The most distinctive residue at this site is a cysteine on a loop of the target, inositol-1-monophosphatase from Nitrososphaeria, an enzyme that removes phosphate from inositol monophosphate. The binder is a nanobody, and both chains are numbered sequentially from their first residue.

Target sequence: MSVLEILKECAMNVYNNTKDIIGTAEGREKFEIGAGGDVSTKIDLIAEKSVFDTLKKNAFVPNVVGEECGLVKGKDAGLIVMDGVDGTTNANCGLPFYCCSLAYSPDTNLTSVTDSVVFNLVSGDIFYASNSKGSFMNDKRLSVVKNHPLTISDMVIGLNISGLSKEHFNAISDLISSVSHIRHLGANALELCYFARGSIDAYIDIRNKIRSIDMAACYLIAKEAGGLIFDTNGRELNCQLSIDTRMSFIAVSSNEVYNWIKNFINS

Starting nanobody: EVQLVESGGGLVQPGGSLRLSCVGSGRSLSDFILGWYRQAPGQEPEFLARIYFDGRTKYADSVKGRFTISRDLAKSTVYLQMDYLKPEDTAVYYCNALDIMEISQAWGQGTQVTVSS

Modelled complex:
């Protein structure tokens, strides 16, 4: 069984084991007692357990990095980067936009990810990619290239502005005021998958708060659909796949779109 | 099934230090994410510190820089070093072991810490 097929099985098991408890009091049960702390919910733990159980069942146990477990050493080569539920706040609030995000890499570089799955835990849609083989949603090939917008004001732009500092707001305020169609949906991996499908023209996060678990899977999916993903210095995005990594990014459908967007960001 | 027993609590002057210990038995502490919590009377429990499988640590803002979590897996013990103690640190302190694989957690009985002149 290929790595990609194992990741698909992992995501399907996350879906099957969480679907009946997402949005319920049981699913919101906290495993860290205390006000205002960073907490694990039962949903998050079930999701990670589902992945570990599936890996064990397939006799394929590489290193795993995840939000709840941290880094767990395995006996097999490579690294799985997981976010069992991306968009947990949406899931807990009853907003229908959250996913499971899984990536495999032979080493610890974002650009080395070879297999990815993002599973929409609401719709059941599956996004996936393997390096040099394209990316797909439900076996339909993805492309970022659609009808090209005539101006930046015609673009549909995804922005992540949660907890945005005043300085970061000032840096993107011209962009915000110049674009007529802004989306902020609350699940980074799933938003980048819709970018890969051409549903939005760009996705931007300059907060330096995106984690490797938020990015590893959707990075390959977007790249295999022809997406260009830059850091804030205009270089191809790369990072270490560790729990401590934080990044910013600009994902665009073309260099022309990048140049339009760059003109409105004050670095 | 893991059993946890805290010790090292007591009365201490403001500005003083204490080291709490939590001894685990029944299962290896290497199977758990380990943490410390506290609860003052009439208050909800408060997260203080956590140590993950790879030894990475996390702290609540209220204790960062004053408290240090550590572990000795060979002795089946997790520690909380508490420095620069304040009257507001008065509480019952609990250790916790989280088993991600079984989606379960175990708690110790607690140890009282009182910071008073």
């Amino acid at each position: 069984m290929s790595v990609l097929e194992i990741l698909k099985e992992c995501a399907m098991n996350v879906y099957n084991n969480t679907k009946d408890i997402i949005g319920t009091a049981e699913g919101r049960e906290k495993f860290e007692i205390g006000a205002g702390g960073d907490v694990s919910t039962k949903i998050d733990l079930i999701a990670e357990k589902s992945v570990f159980d599936t890996l064990k069942k397939n006799a394929f146990v590489p290193n795993v990095v995840g939000e709840e477990c941290g880094l767990v050493k395995g006996k097999d080569a490579g690294l799985i980067v997981m976010d069992g539920v991306d968009g947990t706040t949406n899931a807990n609030c009853g907003l229908p936009f959250y996913c499971c995000s899984l990536a495999y890499s032979p080493d610890t570089n974002l650009t080395s990810v070879t297999d990815s799955v993002v599973f929409n835990l609401v719709s059941g849609d599956i996004f996936y990619a393997s390096n040099s083989k394209g990316s797909f949603m439900n076996d339909k090939r993805l492309s970022v290239v659609k009808n090209h917008p005539l101006t930046i004001s015609d673009m549909v732009i995804g922005l992540n502005i949660s907890g945005l500092s005043k300085e970061h707001f000032n840096a993107i305020s011209d962009l915000i005021s110049s674009v007529s169609h802004i989306r902020h949906l609350g699940a980074n991996a799933l938003e980048l998958c819709y970018f890969a499908r051409g549903s939005i023209d760009a996705y931007i996060d300059i907060r330096n708060k995106i984690r490797s678990i938020d990015m590893a899977a959707c990075y390959l999916i977007a790249k295999e659909a022809g997406g260009l993903i830059f850091d804030t210095n205009g270089r191809e995005l790369n990072c270490q796949l560790s729990i401590d990594t934080r990044m910013s990014f600009i994902a665009v459908s073309s260099n022309e779109v990048y140049n339009w967007i760059k003109n409105f960001i004050n670095s | 099934e893991v059993q946890l027993v805290e010790s090292g609590g007591g009365l201490v002057q403001p500005g003083g230090s204490l080291r709490l210990s939590c001894v685990g038995s029944g299962r290896s502490l290497s199977d758990f994410i380990l943490g410390w919590y506290r609860q003052a009377p009439g208050q909800e429990p408060e997260f203080l510190a956590r140590i993950y499988f790879d030894g990475r640590t996390k702290y609540a803002d209220s204790v960062k820089g004053r408290f240090t979590i550590s572990r000795d897996l060979a002795k089946s013990t997790v520690y909380l070093q508490m420095d620069y103690l304040k009257p507001e640190d008065t509480a019952v302190y609990y250790c916790n072991a989280l088993d991600i694989m079984e989606i379960s957690q175990a708690w110790g009985q607690g140890t009282q810490v009182t910071v008073s002149s």

The cysteine is Cys69. In the starting model, it is touched by three nanobody residues: Ile33 in CDR1, Phe53 in CDR2 and Ile100 in CDR3. Around it lie a greasy patch (target Phe31, Ile33, Leu45 and Phe52) and several charged residues, notably Glu32, Lys49 and Lys73. Nanobody Arg50 forms a salt bridge with target Glu32, and CDR3 covers the helix carrying Leu45 and Lys49. Every structure and every verdict on binding given here is computed; none has been measured.

## Variant 1: Ile103→Phe

The Ile103→Phe mutation in CDR3 is computed to be unfavorable, and the starting design remains the best design so far. Ile103 is a branched, greasy side chain resting against target Phe31, Leu45, Ile46 and Lys49. The model does not place Phe103 with confidence, so its new contacts are unknown. The larger, flat ring probably suits the space filled by isoleucine less well.

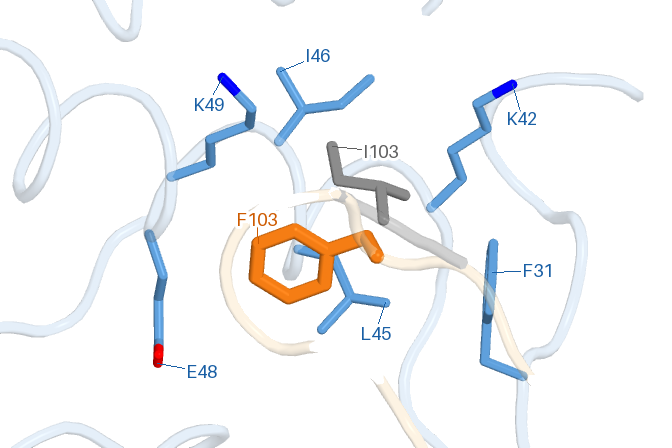
Ile103→Phe, with the variant laid onto the earlier pose, near target Phe31, Leu45, Ile46 and Lys49; the old side chain is gray, the new one orange and the target's residues blue. Each close-up shows one of several predicted models, with close polar atoms joined by dashes; the description keeps to bonds found in a majority of the models.

## Variant 2: Arg56→Tyr

With Arg56→Tyr in CDR2, predicted affinity rises, and the variant becomes the best design so far. Arg56 already lies against target Ile243, and Tyr56 keeps that contact. An aromatic ring is likely a better partner for a greasy isoleucine than a charged arginine. Nearby, the nanobody's Tyr52 also gains contacts with target Cys69 and Gly70.

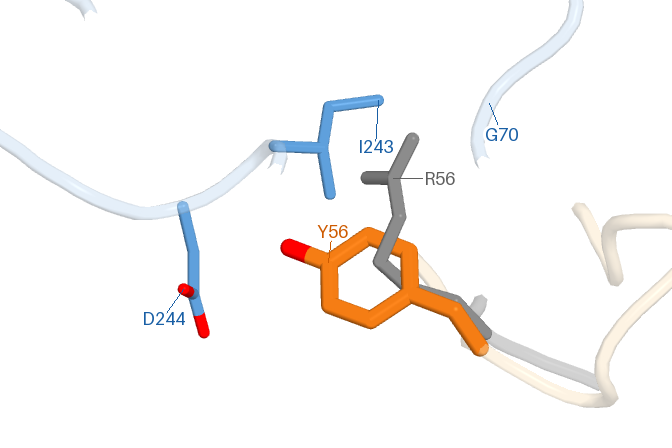
Arg56→Tyr in CDR2, near target Gly70, Ile243 and Asp244.

## Variant 3: Ile33→Phe/Phe53→Ile

The modelled interface deteriorates sharply with Ile33→Phe/Phe53→Ile, so the best design so far is unchanged. Beforehand, nanobody Ile33 in CDR1 touches target Cys69, while Phe53 in CDR2 sits against target Val72. Neither replacement is positioned confidently. The pair moves the aromatic ring from CDR2 to CDR1, which may leave Val72 less well covered, but the two effects cannot be separated.

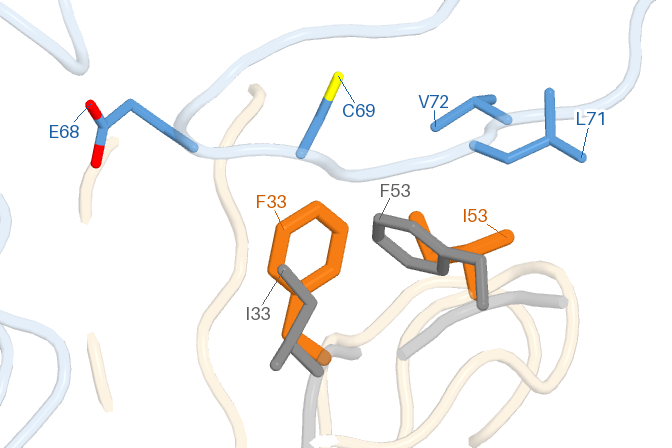
Ile33→Phe/Phe53→Ile, near target Glu68, Cys69, Leu71 and Val72.

## Variant 4: Tyr52→Leu/Met101→Leu

Tyr52→Leu/Met101→Leu leaves predicted affinity essentially unchanged, and the mutations are not carried forward. In CDR2, Leu52 keeps Tyr52's contacts with target Cys69 and Gly70 and adds Glu68. In CDR3, Leu101 stays against target Phe52, as Met101 does. Phe53 gains a backbone hydrogen bond with Cys69, and Asp54 gains one to the backbone of Leu71, whereas nanobody Ile33 loses Cys69. These gains and losses may roughly cancel.

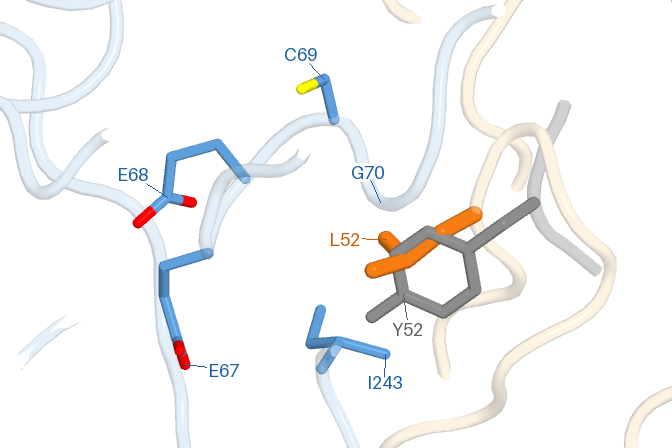
Tyr52→Leu in CDR2, near target Glu68, Cys69 and Gly70.

## Variant 5: Ile33→Thr/Tyr52→Phe

Ile33→Thr/Tyr52→Phe is computed to be favorable, and both mutations enter the best design so far. In CDR1, Thr33 gives up nanobody Ile33's contact with Cys69 and finds no steady replacement. In CDR2, Phe52 leaves Cys69 and Gly70 for target Gly34 and Ala35. Framework Phe47 now reaches target Ile33, and Arg50 lies more closely along Glu32. Phenylalanine, lacking tyrosine's hydroxyl, may suit the small, nonpolar Gly34 and Ala35, though the contribution of each mutation remains unresolved.

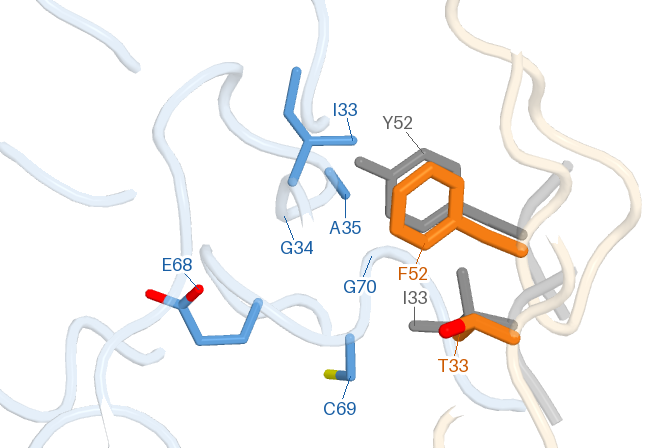
Ile33→Thr/Tyr52→Phe, near target Gly34, Ala35, Cys69 and Gly70.

## Variant 6: Phe52→Tyr/Ile103→Val

Predicted affinity falls steeply with Phe52→Tyr/Ile103→Val, and the best design so far stands. Tyr52 returns from Gly34 and Ala35 to Cys69 and Gly70. In CDR3, Ile103 touches target Phe31, Lys42, Leu45, Ile46 and Lys49; the shorter Val103 retains only Phe31, Leu45 and Lys49. The missing contacts are consistent with valine being too small here, but the tyrosine may contribute to the loss as well.

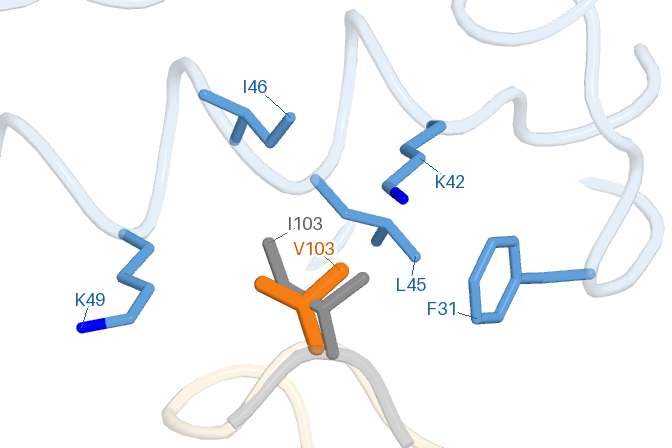
Ile103→Val in CDR3, near target Phe31, Lys42, Leu45, Ile46 and Lys49.

## Variant 7: Asp54→Tyr/Ile100→Val

The modelled interaction becomes much weaker with Asp54→Tyr/Ile100→Val, which is not kept. Asp54, in CDR2, lies against target Leu71; Ile100, in CDR3, bridges target Leu45 and Cys69. Neither new side chain has a reliable position. One mutation removes a negative charge and the other trims a greasy side chain, and either could be responsible.

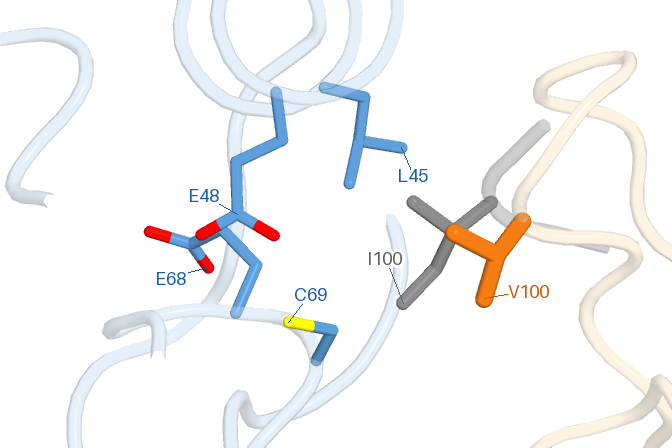
Ile100→Val, with the variant laid onto the earlier pose, near target Leu45, Glu68 and Cys69.

## Variant 8: Leu98→Phe

Leu98→Phe, in CDR3, is computed to be unfavorable, so leucine stays in the best design so far. Leu98 rests against target Glu32 and Leu45. Phe98 keeps Leu45 and reaches target Phe31 and Ile33, but it loses Glu32, and Phe53 in CDR2 loses Cys69. The added greasy contacts do not translate into a better prediction, perhaps because the bulkier ring disturbs its surroundings.

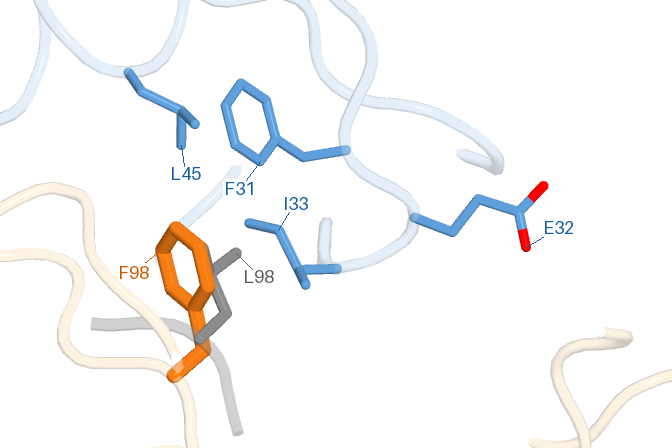
Leu98→Phe in CDR3, near target Phe31, Glu32, Ile33 and Leu45.

## Variant 9: Ile100→Phe

On its own, Ile100→Phe makes the modelled interface deteriorate badly, and the best design so far keeps Ile100. That isoleucine touches target Leu45 and Cys69 from CDR3, whereas Phe100 is not placed with confidence. Since greasy character is retained, the likelier problem is the size or shape of the ring.

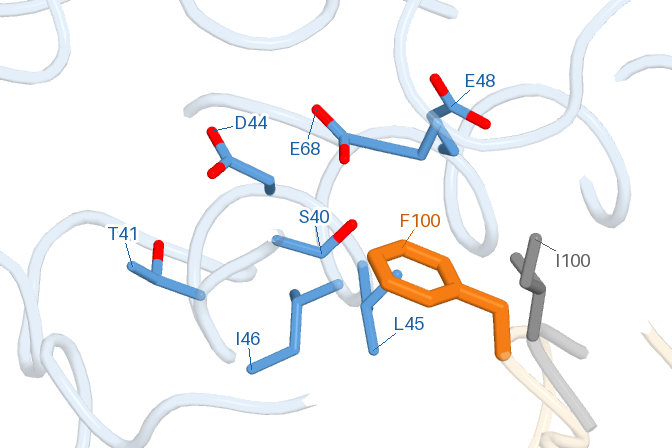
Ile100→Phe, with the variant laid onto the earlier pose, near target Leu45, Ile46 and Glu68.

## Variant 10: Phe52→Val/Phe53→Tyr

Phe52→Val/Phe53→Tyr is computed to be strongly unfavorable, and neither mutation is retained. These CDR2 neighbors divide their work: Phe52 covers target Gly34 and Ala35, while Phe53 covers Cys69 and Val72. The model gives no dependable position for either replacement. Valine offers less surface and tyrosine adds a polar hydroxyl, so both changes are plausible causes.

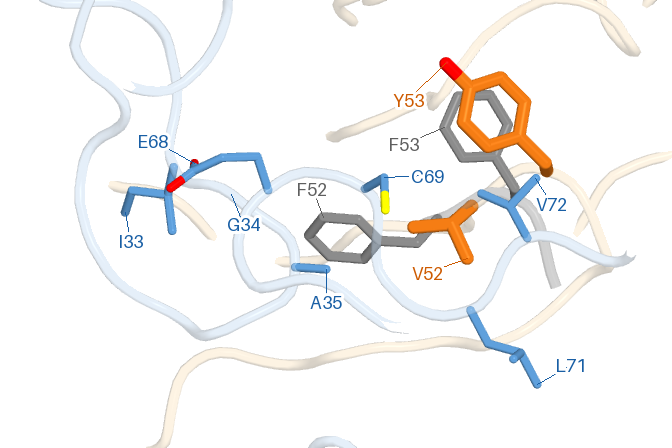
Phe52→Val/Phe53→Tyr, near target Gly34, Ala35, Cys69 and Val72.

## Variant 11: Arg50→Asn/Ile100→Thr

Arg50→Asn/Ile100→Thr brings a large drop in predicted affinity, leaving the best design so far as it was. Arg50, in CDR2, pairs its positive charge with target Glu32 and also touches target Ile33. Asparagine is neutral and cannot form that salt bridge. Thr100 replaces a greasy side chain facing Leu45 and Cys69 with a more polar one. Neither new residue is confidently located, and the two losses cannot be told apart.

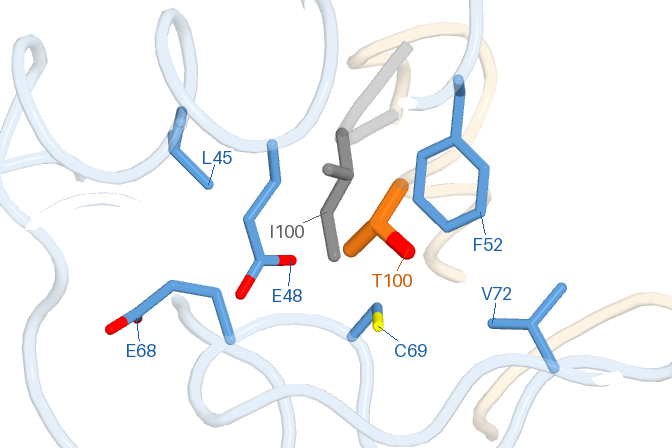
Ile100→Thr in CDR3, near target Leu45, Cys69 and Val72.

## Variant 12: Met101→Leu

Tested alone, Met101→Leu makes the modelled interaction weaker, and Met101 stays in the best design so far. Both side chains lie against target Phe52 from CDR3, so the listed contacts do not explain the decline. The same mutation appears in variant 4, paired with Tyr52→Leu in an earlier design, where the prediction hardly moves; its effect may depend on its surroundings.

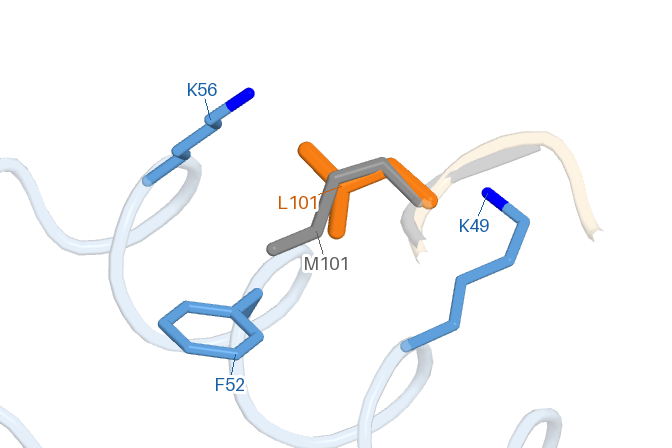
Met101→Leu in CDR3, near target Lys49 and Phe52.

## Variant 13: Asp54→Glu/Thr57→Ala

The modelled interface improves with Asp54→Glu/Thr57→Ala, which becomes the best design so far. Asp54 touches target Leu71; the longer Glu54 keeps that contact and extends to Lys73, where opposite charges plausibly help. Thr57, also in CDR2, has no steady contact with the target, and neither does Ala57. The contacts therefore point toward Glu54, but the mutations are not tested separately.

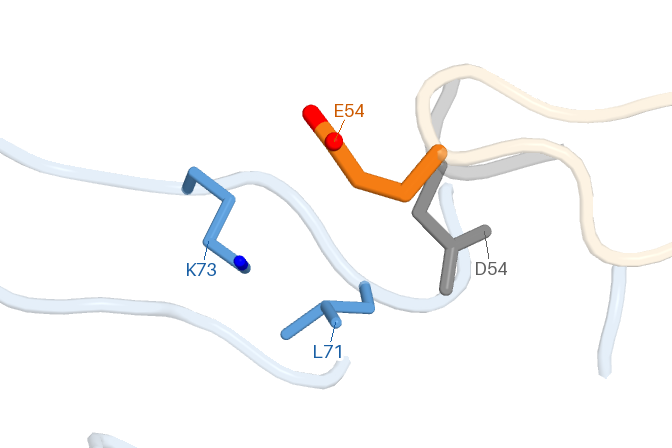
Asp54→Glu in CDR2, near target Leu71 and Lys73.

## Variant 14: Glu54→Tyr/Ile103→Trp

Glu54→Tyr/Ile103→Trp is computed to be strongly unfavorable and is not carried forward. New contacts do appear: Tyr54 touches target Phe52, Cys69 and Val72 and hydrogen-bonds to the backbone of Glu68, while Trp103 hydrogen-bonds to Glu29. Yet the whole pose shifts. Tyr54 no longer meets Leu71 and Lys73, Trp103 loses Ile46 and Lys49, and framework Tyr37 loses its hydrogen bond to Glu32. The two bulky rings may force this rearrangement, though which matters more is unclear.

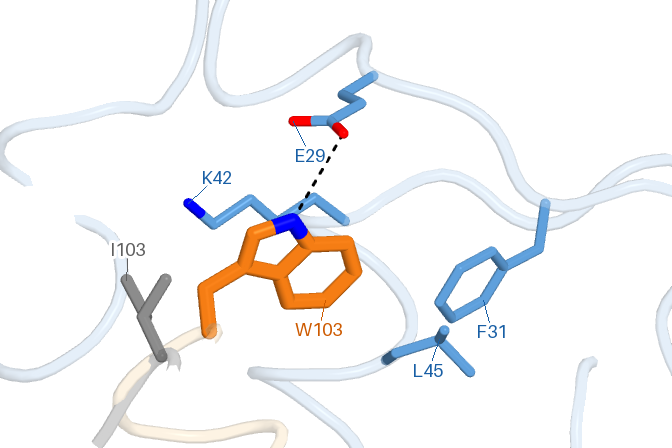
Ile103→Trp, with the old binder laid onto the new pose, near target Glu29, Phe31, Lys42 and Leu45.

## The final design

The overall best is the design from variant 13. It differs from the start by Ile33→Thr, Tyr52→Phe, Asp54→Glu, Arg56→Tyr and Thr57→Ala, and its predicted affinity is far higher. Confidence in the modelled interface is moderate.

Final nanobody: EVQLVESGGGLVQPGGSLRLSCVGSGRSLSDFTLGWYRQAPGQEPEFLARIFFEGYAKYADSVKGRFTISRDLAKSTVYLQMDYLKPEDTAVYYCNALDIMEISQAWGQGTQVTVSS

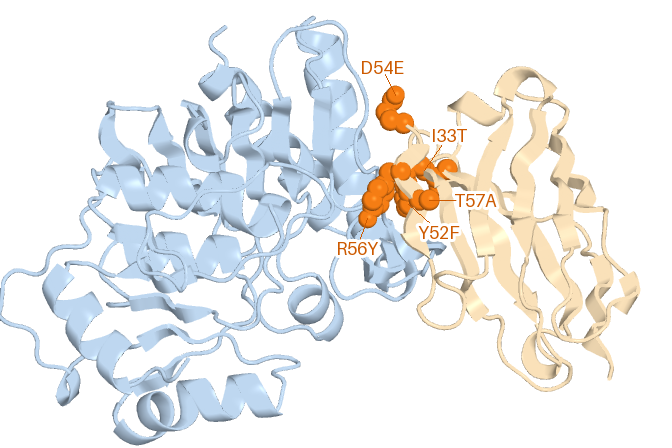
The whole final complex, with the target in pale blue, the nanobody in pale orange and the side chains that differ from the start as orange spheres.

## What this target wants from a binder

The predictions favor a greasy CDR3 of closely defined size. Isoleucine at 100, facing Leu45 and Cys69, is the clearest case: phenylalanine alone is strongly unfavorable, and valine and threonine fare badly in combinations. Isoleucine is also preferred at 103, against Phe31, Leu45 and Ile46; phenylalanine alone is worse, and the valine and tryptophan variants each carry a second mutation. Leucine at 98 and methionine at 101 are better left alone, although the case for methionine varies with context.

In CDR2, tyrosine at 56 suits Ile243. Phenylalanine at 52, near Gly34 and Ala35, and at 53, near Val72, belongs to the best design, but neither position is tested in isolation. An acidic residue at 54 is favored near Lys73, with glutamate reaching farther than aspartate; both tyrosine variants there do poorly, each alongside a CDR3 mutation. Arginine at 50 offers a charge match for Glu32, and its one replacement is also part of a losing pair. The contact between CDR1 residue 33 and Cys69 seems dispensable, since threonine is accepted there.

The predictions advise against adding bulk to CDR3 merely to gain contacts: Phe98 and Trp103 both make new ones, and neither variant improves the modelled interface.